The target is a DUF4332 domain-containing protein from a Candidatus Lokiarchaeota archaeon, possibly just one domain of it. Its site is a largely helical surface where hydrophobic patches lie among charged side chains.

Target sequence: MEIIKYLGDLLAEKLDIKPAAARGLLKLGIMDRFGPFKVLNQLNFNDYKEVIQHEVKNRLELLEISNIEAIIEWLINSLVENQSIITLGEV

Starting minibinder, 86 residues: DSEKSRSMMRLIYDVSRALDEIVDESAEKGRPKEARERMEEVLRSGVRMIRSSGLSEGEAEEAIAYLEFEFIVKSRKFERVLRELS

Computed backbone of the complex, before any changes:
């Protein structure tokens, strides 16, 4: 499962934060939406899209990031371009 | 996605929830200095638990980075709540 690492590393670059913090932001968003027991390799494209559009966006709003809409759009586009990584997740 | 990794993210999630509860209570009770002290105590407790968890130094540093960043997020939420009460 590399989609979280890929998106997190790119998000870290956009926010100028540590990659581990950006990956944590994504993981915490997943847990906020699905609970702490959700197995990450069972998430599909729509699940990641929803987390980005809602839980990730909410955290960016709390951080008062300018250009939030651009960042969210960029993350969604990156998710679309890397959709095959999600479908190759472990079962 | 090891058991240790899941347990660590569970700990971080629990800290995140505890911080949310403190923020929510301060919105109802209006005791901001007390709430800030409690939030800082929750952070310190989380850091101690991570450092005593048997993780390697690198693993612990990553987990603490997650935790400290989440603390910043919740501190911003707290500040927003305080502004709305005043």
């Amino acid at each position: 499962m590399e989609i979280i690492k890929y998106l997190g590393d790119l998000l870290a670059e956009k926010l100028d934060i540590k990659p581990a913090a950006a990956r944590g932001l994504l993981k915490l968003g997943i847990m906020d939406r699905f609970g702490p027991f959700k197995v990450l390799n069972q998430l599909n494209f729509n699940d990641y899209k929803e987390v980005i559009q809602h839980e990730v966006k909410n955290r960016l709003e709390l951080l008062e990031i300018s250009n939030i809409e651009a960042i969210i759009e960029w993350l969604i586009n990156s998710l679309v371009e890397n959709q095959s990584i999600i479908t190759l997740g472990e079962v | 996605d090891s058991e240790k990794s899941r347990s660590m993210m569970r700990l971080i999630y629990d800290v995140s929830r505890a911080l949310d509860e403190i923020v929510d209570e301060s919105a109802e009770k209006g005791r901001p200095k007390e709430a800030r002290e409690r939030m800082e105590e929750v952070l310190r407790s989380g850091v101690r638990m991570i450092r005593s968890s048997g993780l390697s130094e690198g693993e612990a540093e990553e987990a603490i980075a997650y935790l400290e960043f989440e603390f910043i997020v919740k501190s911003r939420k707290f500040e927003r709540v305080l502004r709305e009460l005043s």

Binder helix 1 lies against target K27, L28, M31 and the P36–F37 loop. Helix 3 runs from target A20 and R23 across to R59, L62 and L63. All structures and binding effects here are computed, not measured in a laboratory. Each design mutates the best one so far, called the parent.

## Design 1

What does E70->H/K74->E do in helix 3?

Result: Predicted affinity falls sharply, and no reliable pose emerges. Binder E70 packs on target L28 and forms a salt bridge with R59, while binder K74 sits near that same positive charge. Histidine probably forfeits the bridge, and a glutamate at 74 does not appear to compensate.

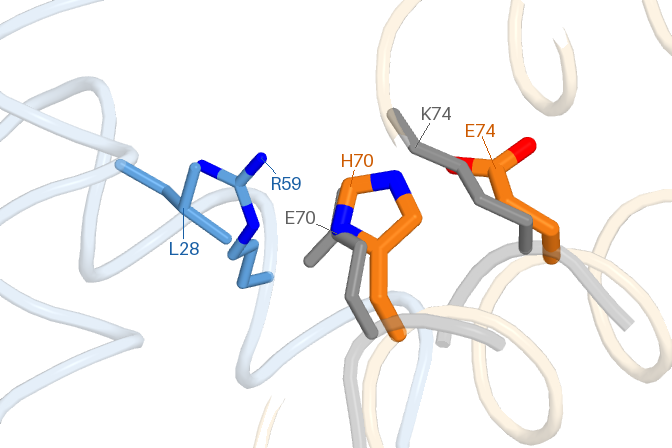
E70->H/K74->E overlaid on the parent's pose near target L28 and R59, with old side chains gray, new ones orange and target residues blue. Only one of the repeated predictions is pictured each time, with dashes for its possible hydrogen bonds; some don't hold up in repeat predictions, and the text doesn't count them.

## Design 2

How does F69->Y/R76->H fare?

Result: The pair is predicted to be strongly deleterious, leaving the pose uncertain. Binder F69 nestles among target I17, A21, L25 and L63, a greasy pocket that may not accommodate a hydroxyl. Histidine could also lose R76's packing on target L62 and its hydrogen bond to the L63 backbone.

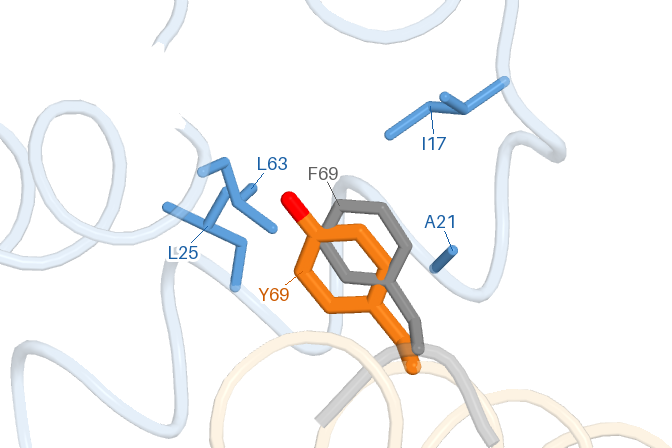
F69->Y with target I17, A21, L25 and L63.

## Design 3

What follows from A60->I/E79->A?

Result: Predicted affinity rises, and this becomes the parent. Neither helix 3 position contacts the target steadily before or after, so contacts do not explain the gain.

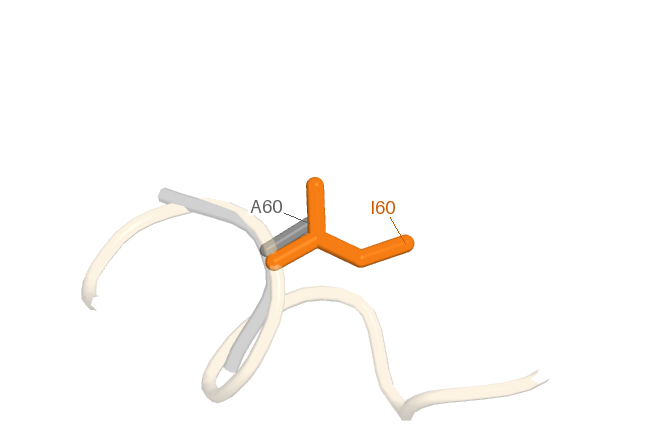
A60->I, with no target residue close enough to draw.

## Design 4

What is the effect of I12->V/E62->Y?

Result: Predicted affinity decreases greatly, without a dependable pose. Binder I12 rests on target L28, and binder E62 touches A20 and pairs with R23. Valine shortens a hydrophobic contact and tyrosine removes a charge partner, so either could be responsible.

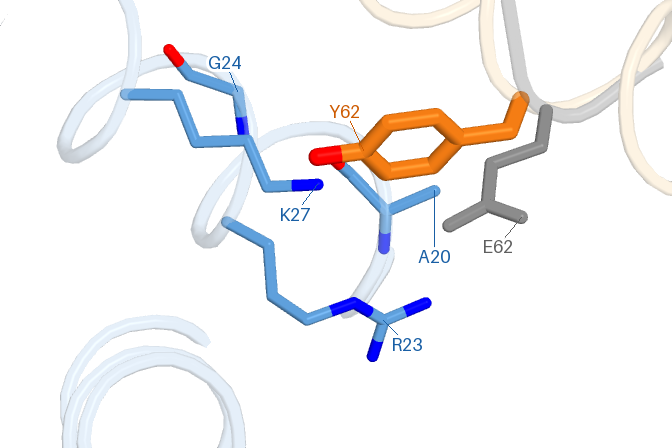
E62->Y overlaid near target A20, R23, G24 and K27.

## Design 5

How does the binder respond to M9->F/V73->T?

Result: Predicted affinity drops steeply, and the binder cannot be placed with confidence. Its M9 lies across target K27, L28 and M31, where a rigid ring may fit poorly. Its V73 packs on target R59, L62 and L63, a mostly nonpolar seat for threonine's hydroxyl.

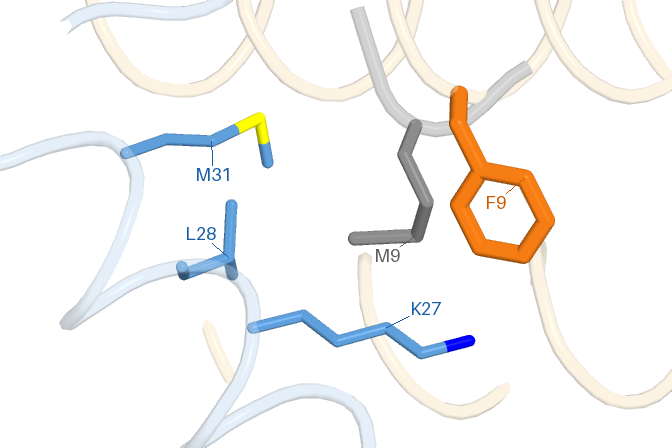
M9->F overlaid near target K27, L28 and M31.

## Design 6

What happens with I12->F/E70->Q?

Result: The mutations are predicted to be highly deleterious, and no clear pose forms. Both parent residues touch target L28. Phenylalanine may crowd it, while glutamine keeps E70's shape but lacks the charge that pairs with target R59.

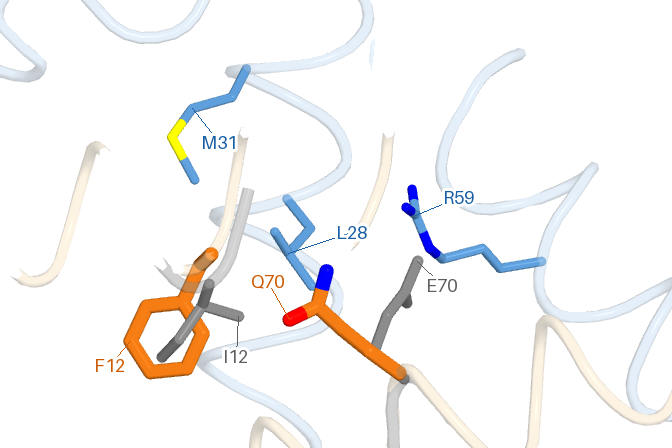
I12->F/E70->Q overlaid near target L28, M31 and R59.

## Design 7

What does M9->E/Y13->W do in helix 1?

Result: Predicted affinity rises sharply, and both mutations are carried forward. Binder E9 gives up methionine's contacts with target L28 and M31 but still packs on K27, now with a salt bridge. W13 retains tyrosine's packing on target L28, M31 and P36 and adds a hydrogen bond to D32. Either new polar interaction could contribute.

Elsewhere, binder Y66 gains contact with target L28 and loses A20 and R23, while binder I12 loosens from L28.

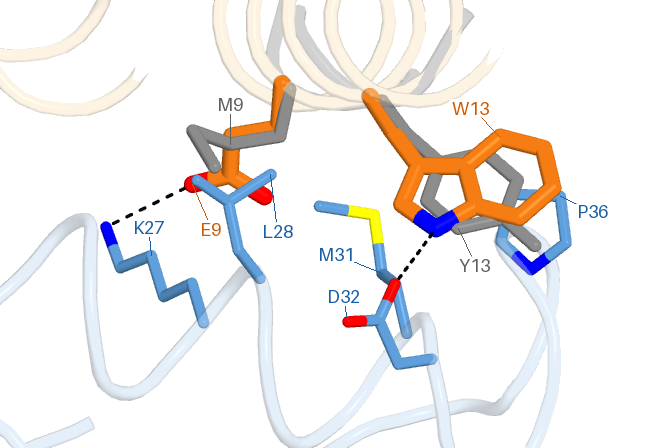
M9->E/Y13->W with target K27, L28, M31, D32 and P36.

## Design 8

Where does R17->Y/I72->L lead?

Result: Predicted affinity decreases. Binder position 17 has no steady target contact either way. L72 packs on target L63, which isoleucine only grazes, and binder R76 gains contact with target L62. These added contacts do not account for the decline.

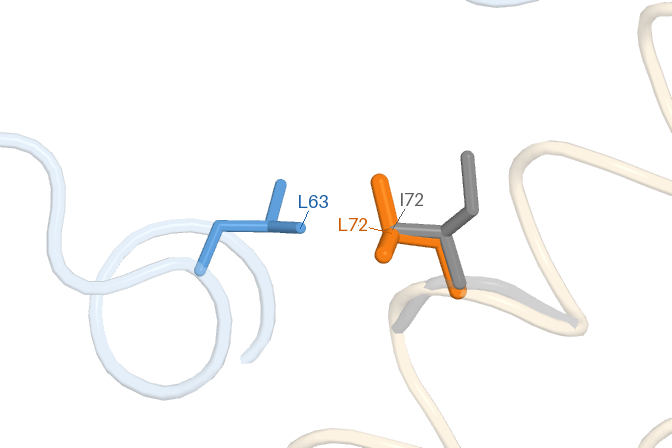
I72->L beside target L63.

## Design 9

How does K74->Y/R76->L compare with the parent?

Result: It is predicted to be strongly deleterious. Y74 removes a positive charge near target R59 but only brushes R59 and L62. L76 packs on target L63 instead of hydrogen bonding to its backbone, and binder V73 loses contact with R59. These losses may outweigh new hydrogen bonds from binder R6 to the target P36 backbone and from binder S16 to R59.

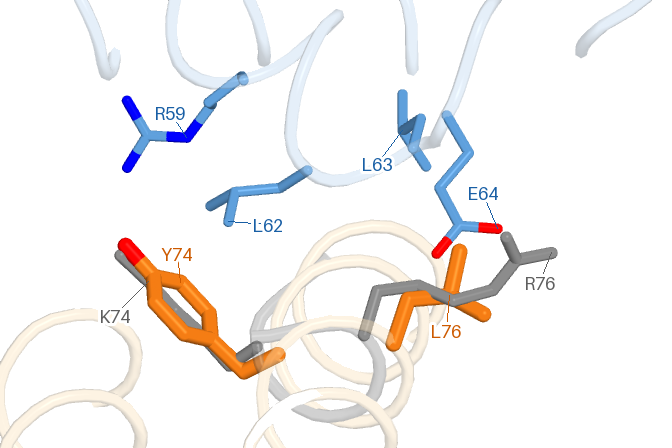
K74->Y/R76->L with target R59, L62, L63 and E64.

## Design 10

What comes of I12->K/E62->V?

Result: Predicted affinity falls a long way, and the binder adopts a different pose. Its position 12 loses a light touch on target L28, and position 62 moves from target A20 to M31. Placing a charge beside L28, or removing the acid near target R23, may disfavor the original arrangement.

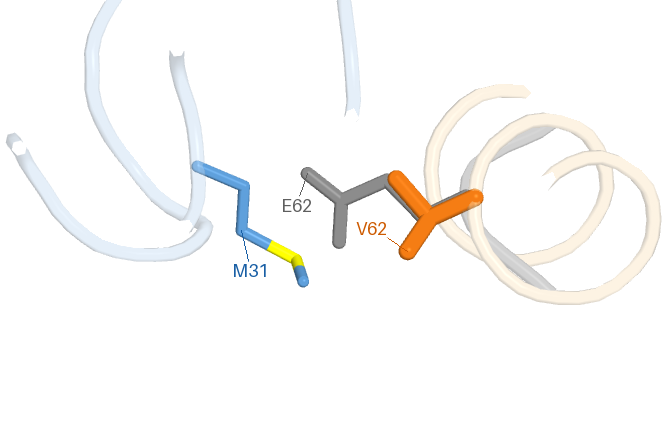
E62->V beside target M31.

## Design 11

What does R10->L/E62->R do?

Result: A large decrease in affinity is predicted, with no trustworthy pose. Binder R10 packs on target P36 and F37 and hydrogen bonds to the P36 backbone, a bond leucine's side chain cannot make. At binder 62, which touches target A20, arginine may be repelled by nearby R23.

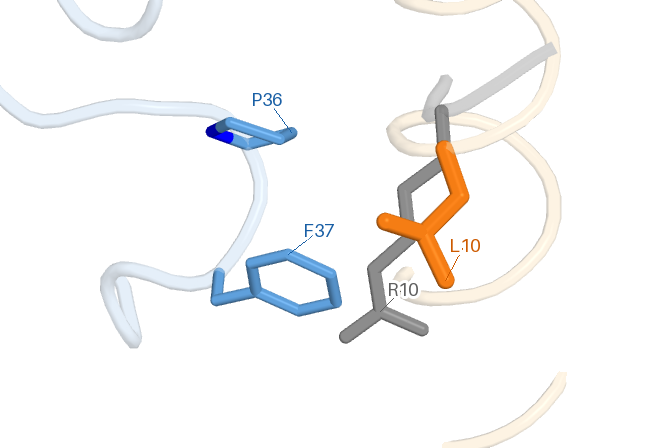
R10->L with target P36 and F37.

## Design 12

How does E62->S/V73->P turn out?

Result: Predicted affinity plunges, and the pose is unresolved. Serine may not reach target A20 as glutamate does. Proline lacks a backbone NH and probably distorts helix 3 just where V73 meets target R59, L62 and L63.

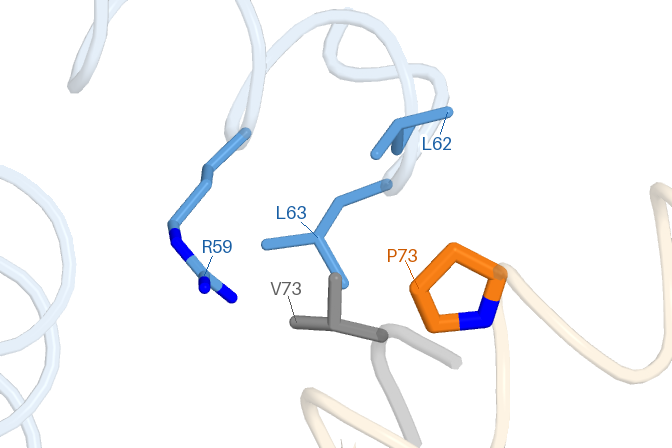
V73->P with target R59, L62 and L63.

## Design 13

What is the effect of E9->D/K74->W?

Result: The pair is predicted to be neutral, so the parent stays. D9 keeps the salt bridge with target K27 and also touches M31, suggesting that either acid serves. W74 trades a like-charge encounter with target R59 for packing on L62. Binder S16 gains a hydrogen bond to R59, while binder V73 loses contact with it.

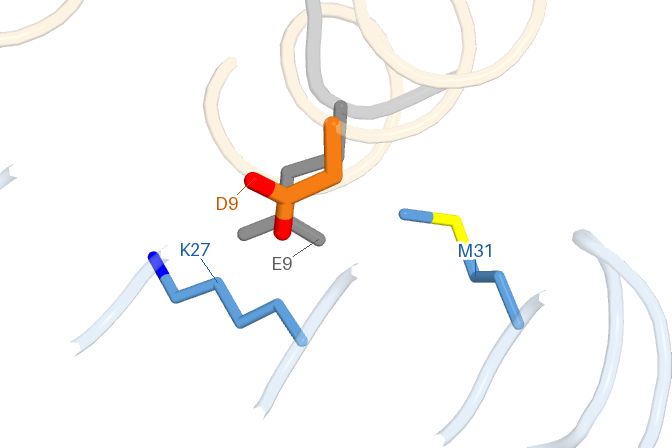
E9->D with target K27 and M31.

## Design 14

What happens with F69->K/R76->K?

Result: Predicted affinity falls heavily, and no convincing pose remains. Replacing binder F69 would bury a charge among target I17, A21 and L63. That seems costlier than the conservative mutation at 76, although R76's hydrogen bond to the target L63 backbone is also at stake.

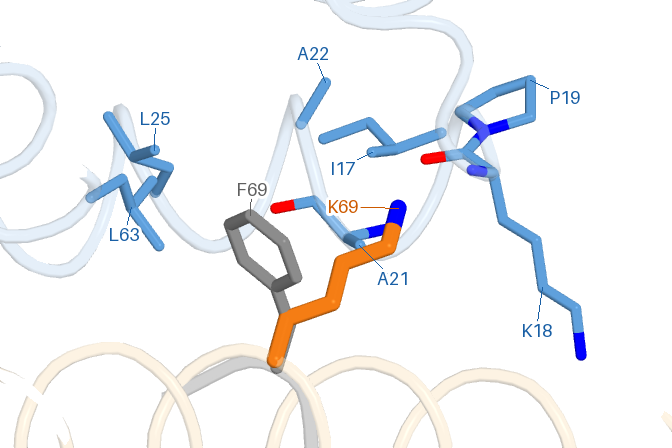
F69->K overlaid near target I17, A21, L25 and L63.

## Design 15

How does W13->R/A65->L fare?

Result: It is predicted to be severely deleterious, with the placement uncertain. Arginine could pair with target D32, but probably cannot match tryptophan's broad cover of L28, M31 and P36. Binder A65 just grazes target K18, A20 and A21, where leucine may lack room.

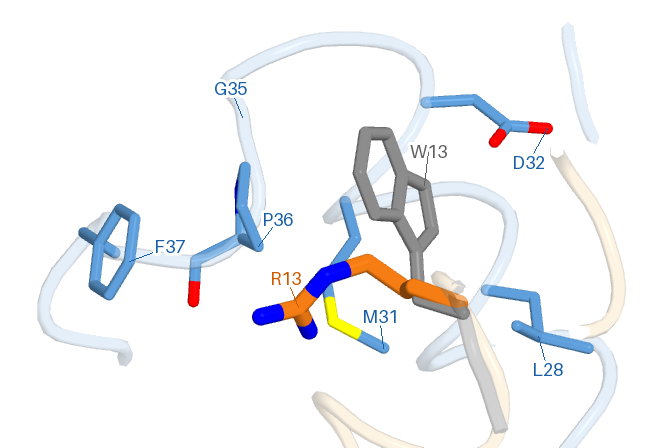
W13->R overlaid near target L28, M31, D32 and P36.

## Design 16

What follows from E9->I/K77->E?

Result: Predicted affinity decreases sharply, and the model settles on no firm pose. Isoleucine cannot form E9's salt bridge with target K27. Binder K77 packs on target L62, and glutamate would shorten that side chain and bring negative charge toward target E61 and E64.

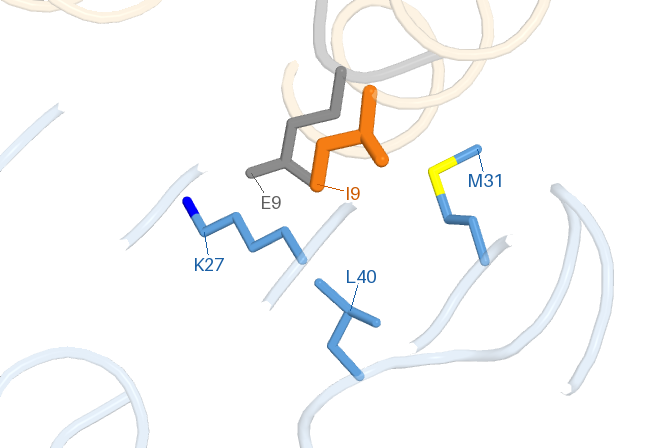
E9->I with target K27, M31 and L40.

## Design 17

What does V73->D/R80->P do?

Result: Predicted affinity drops greatly, with no credible pose. Aspartate at binder 73 might attract target R59, but would press a charge against L62 and L63. Binder R80 only skims target L62, yet proline there could disrupt helix 3.

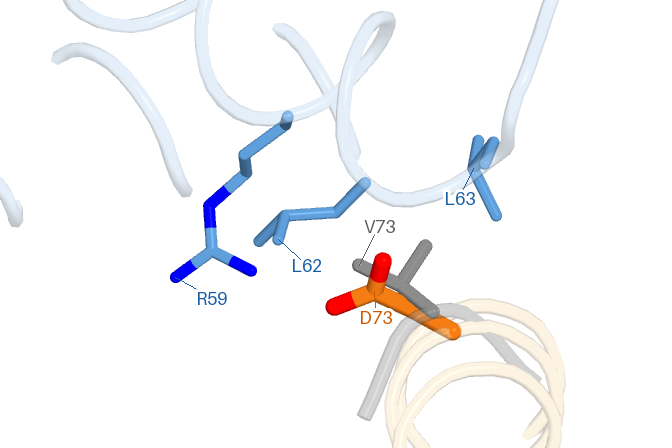
V73->D with target R59, L62 and L63.

## Design 18

What comes of R17->K/I72->V?

Result: The mutations are predicted to be neutral and are not kept. Unlike arginine, binder K17 forms a salt bridge with target D32, but it also approaches the positive R59, so the effects may cancel. V72, like isoleucine, makes only glancing contact with target L63.

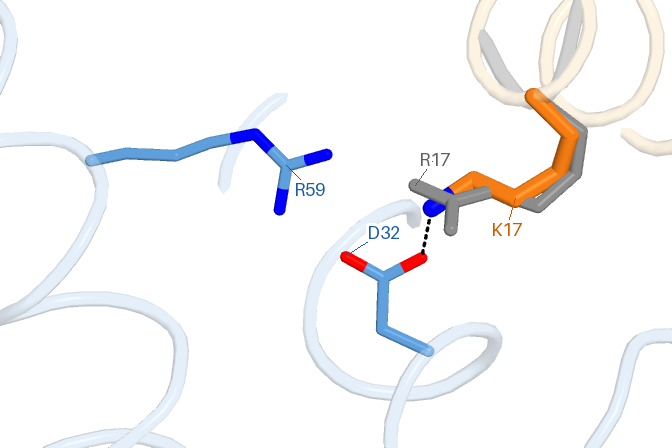
R17->K with target D32 and R59.

## Design 19

How does Y66->S/R76->K compare with the parent?

Result: It is predicted to be beneficial and is kept. Binder Y66 packs on target G24, K27 and L28, whereas serine lightly touches A20, A21 and G24. K76 exchanges the hydrogen bond to the target L63 backbone for packing on L62 and L63. Binder I12 regains target L28, and binder S16 hydrogen bonds to R59.

The smaller residue at 66 may let the helices settle closer, though neither mutation is tested alone. Since K76 is tolerated here, F69->K is the likelier cause of design 14's loss.

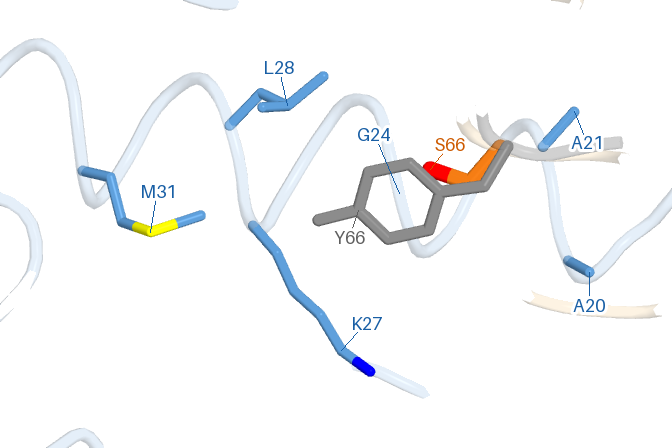
Y66->S with target A20, A21, G24, K27 and L28.

## What the target wants

Design 19 is the best overall, with a confidently modelled interface and predicted affinity far above the start. It carries M9->E/Y13->W/A60->I/Y66->S/R76->K/E79->A.

Final sequence: DSEKSRSMERLIWDVSRALDEIVDESAEKGRPKEARERMEEVLRSGVRMIRSSGLSEGEIEEAIASLEFEFIVKSKKFARVLRELS

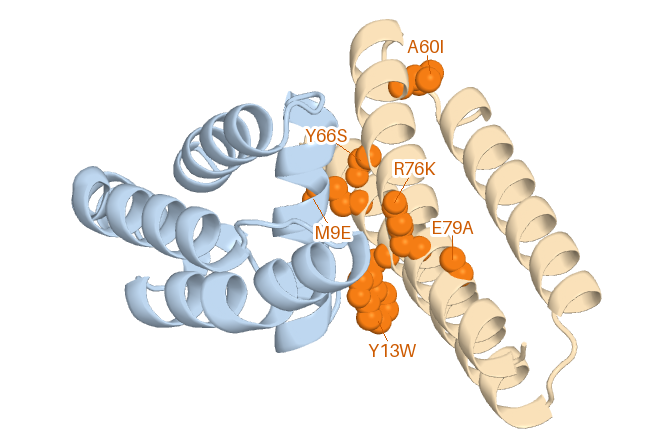
The final complex, with the target pale blue, the binder pale orange and side chains that differ from the start as orange spheres.

Because the mutations come in pairs, individual preferences are inferred. The predictions favor hydrophobic anchors at four binder positions: F69 in the target's I17/A21/L25/L63 pocket, V73 on L62 and L63, I12 on L28, and W13 across L28, M31 and P36, bonded to D32.

Around these, they favor acids at binder 9, 62 and 70, facing target K27, R23 and R59 respectively. Long basic side chains suit binder 10, against target P36 and F37, and binder 76 and 77, along L62 and L63. Binder 66 can be small.

They disfavor polar or charged replacements for F69 and V73, resizing or charging I12, losing the ring at 13, removing the acids, and placing proline in helix 3.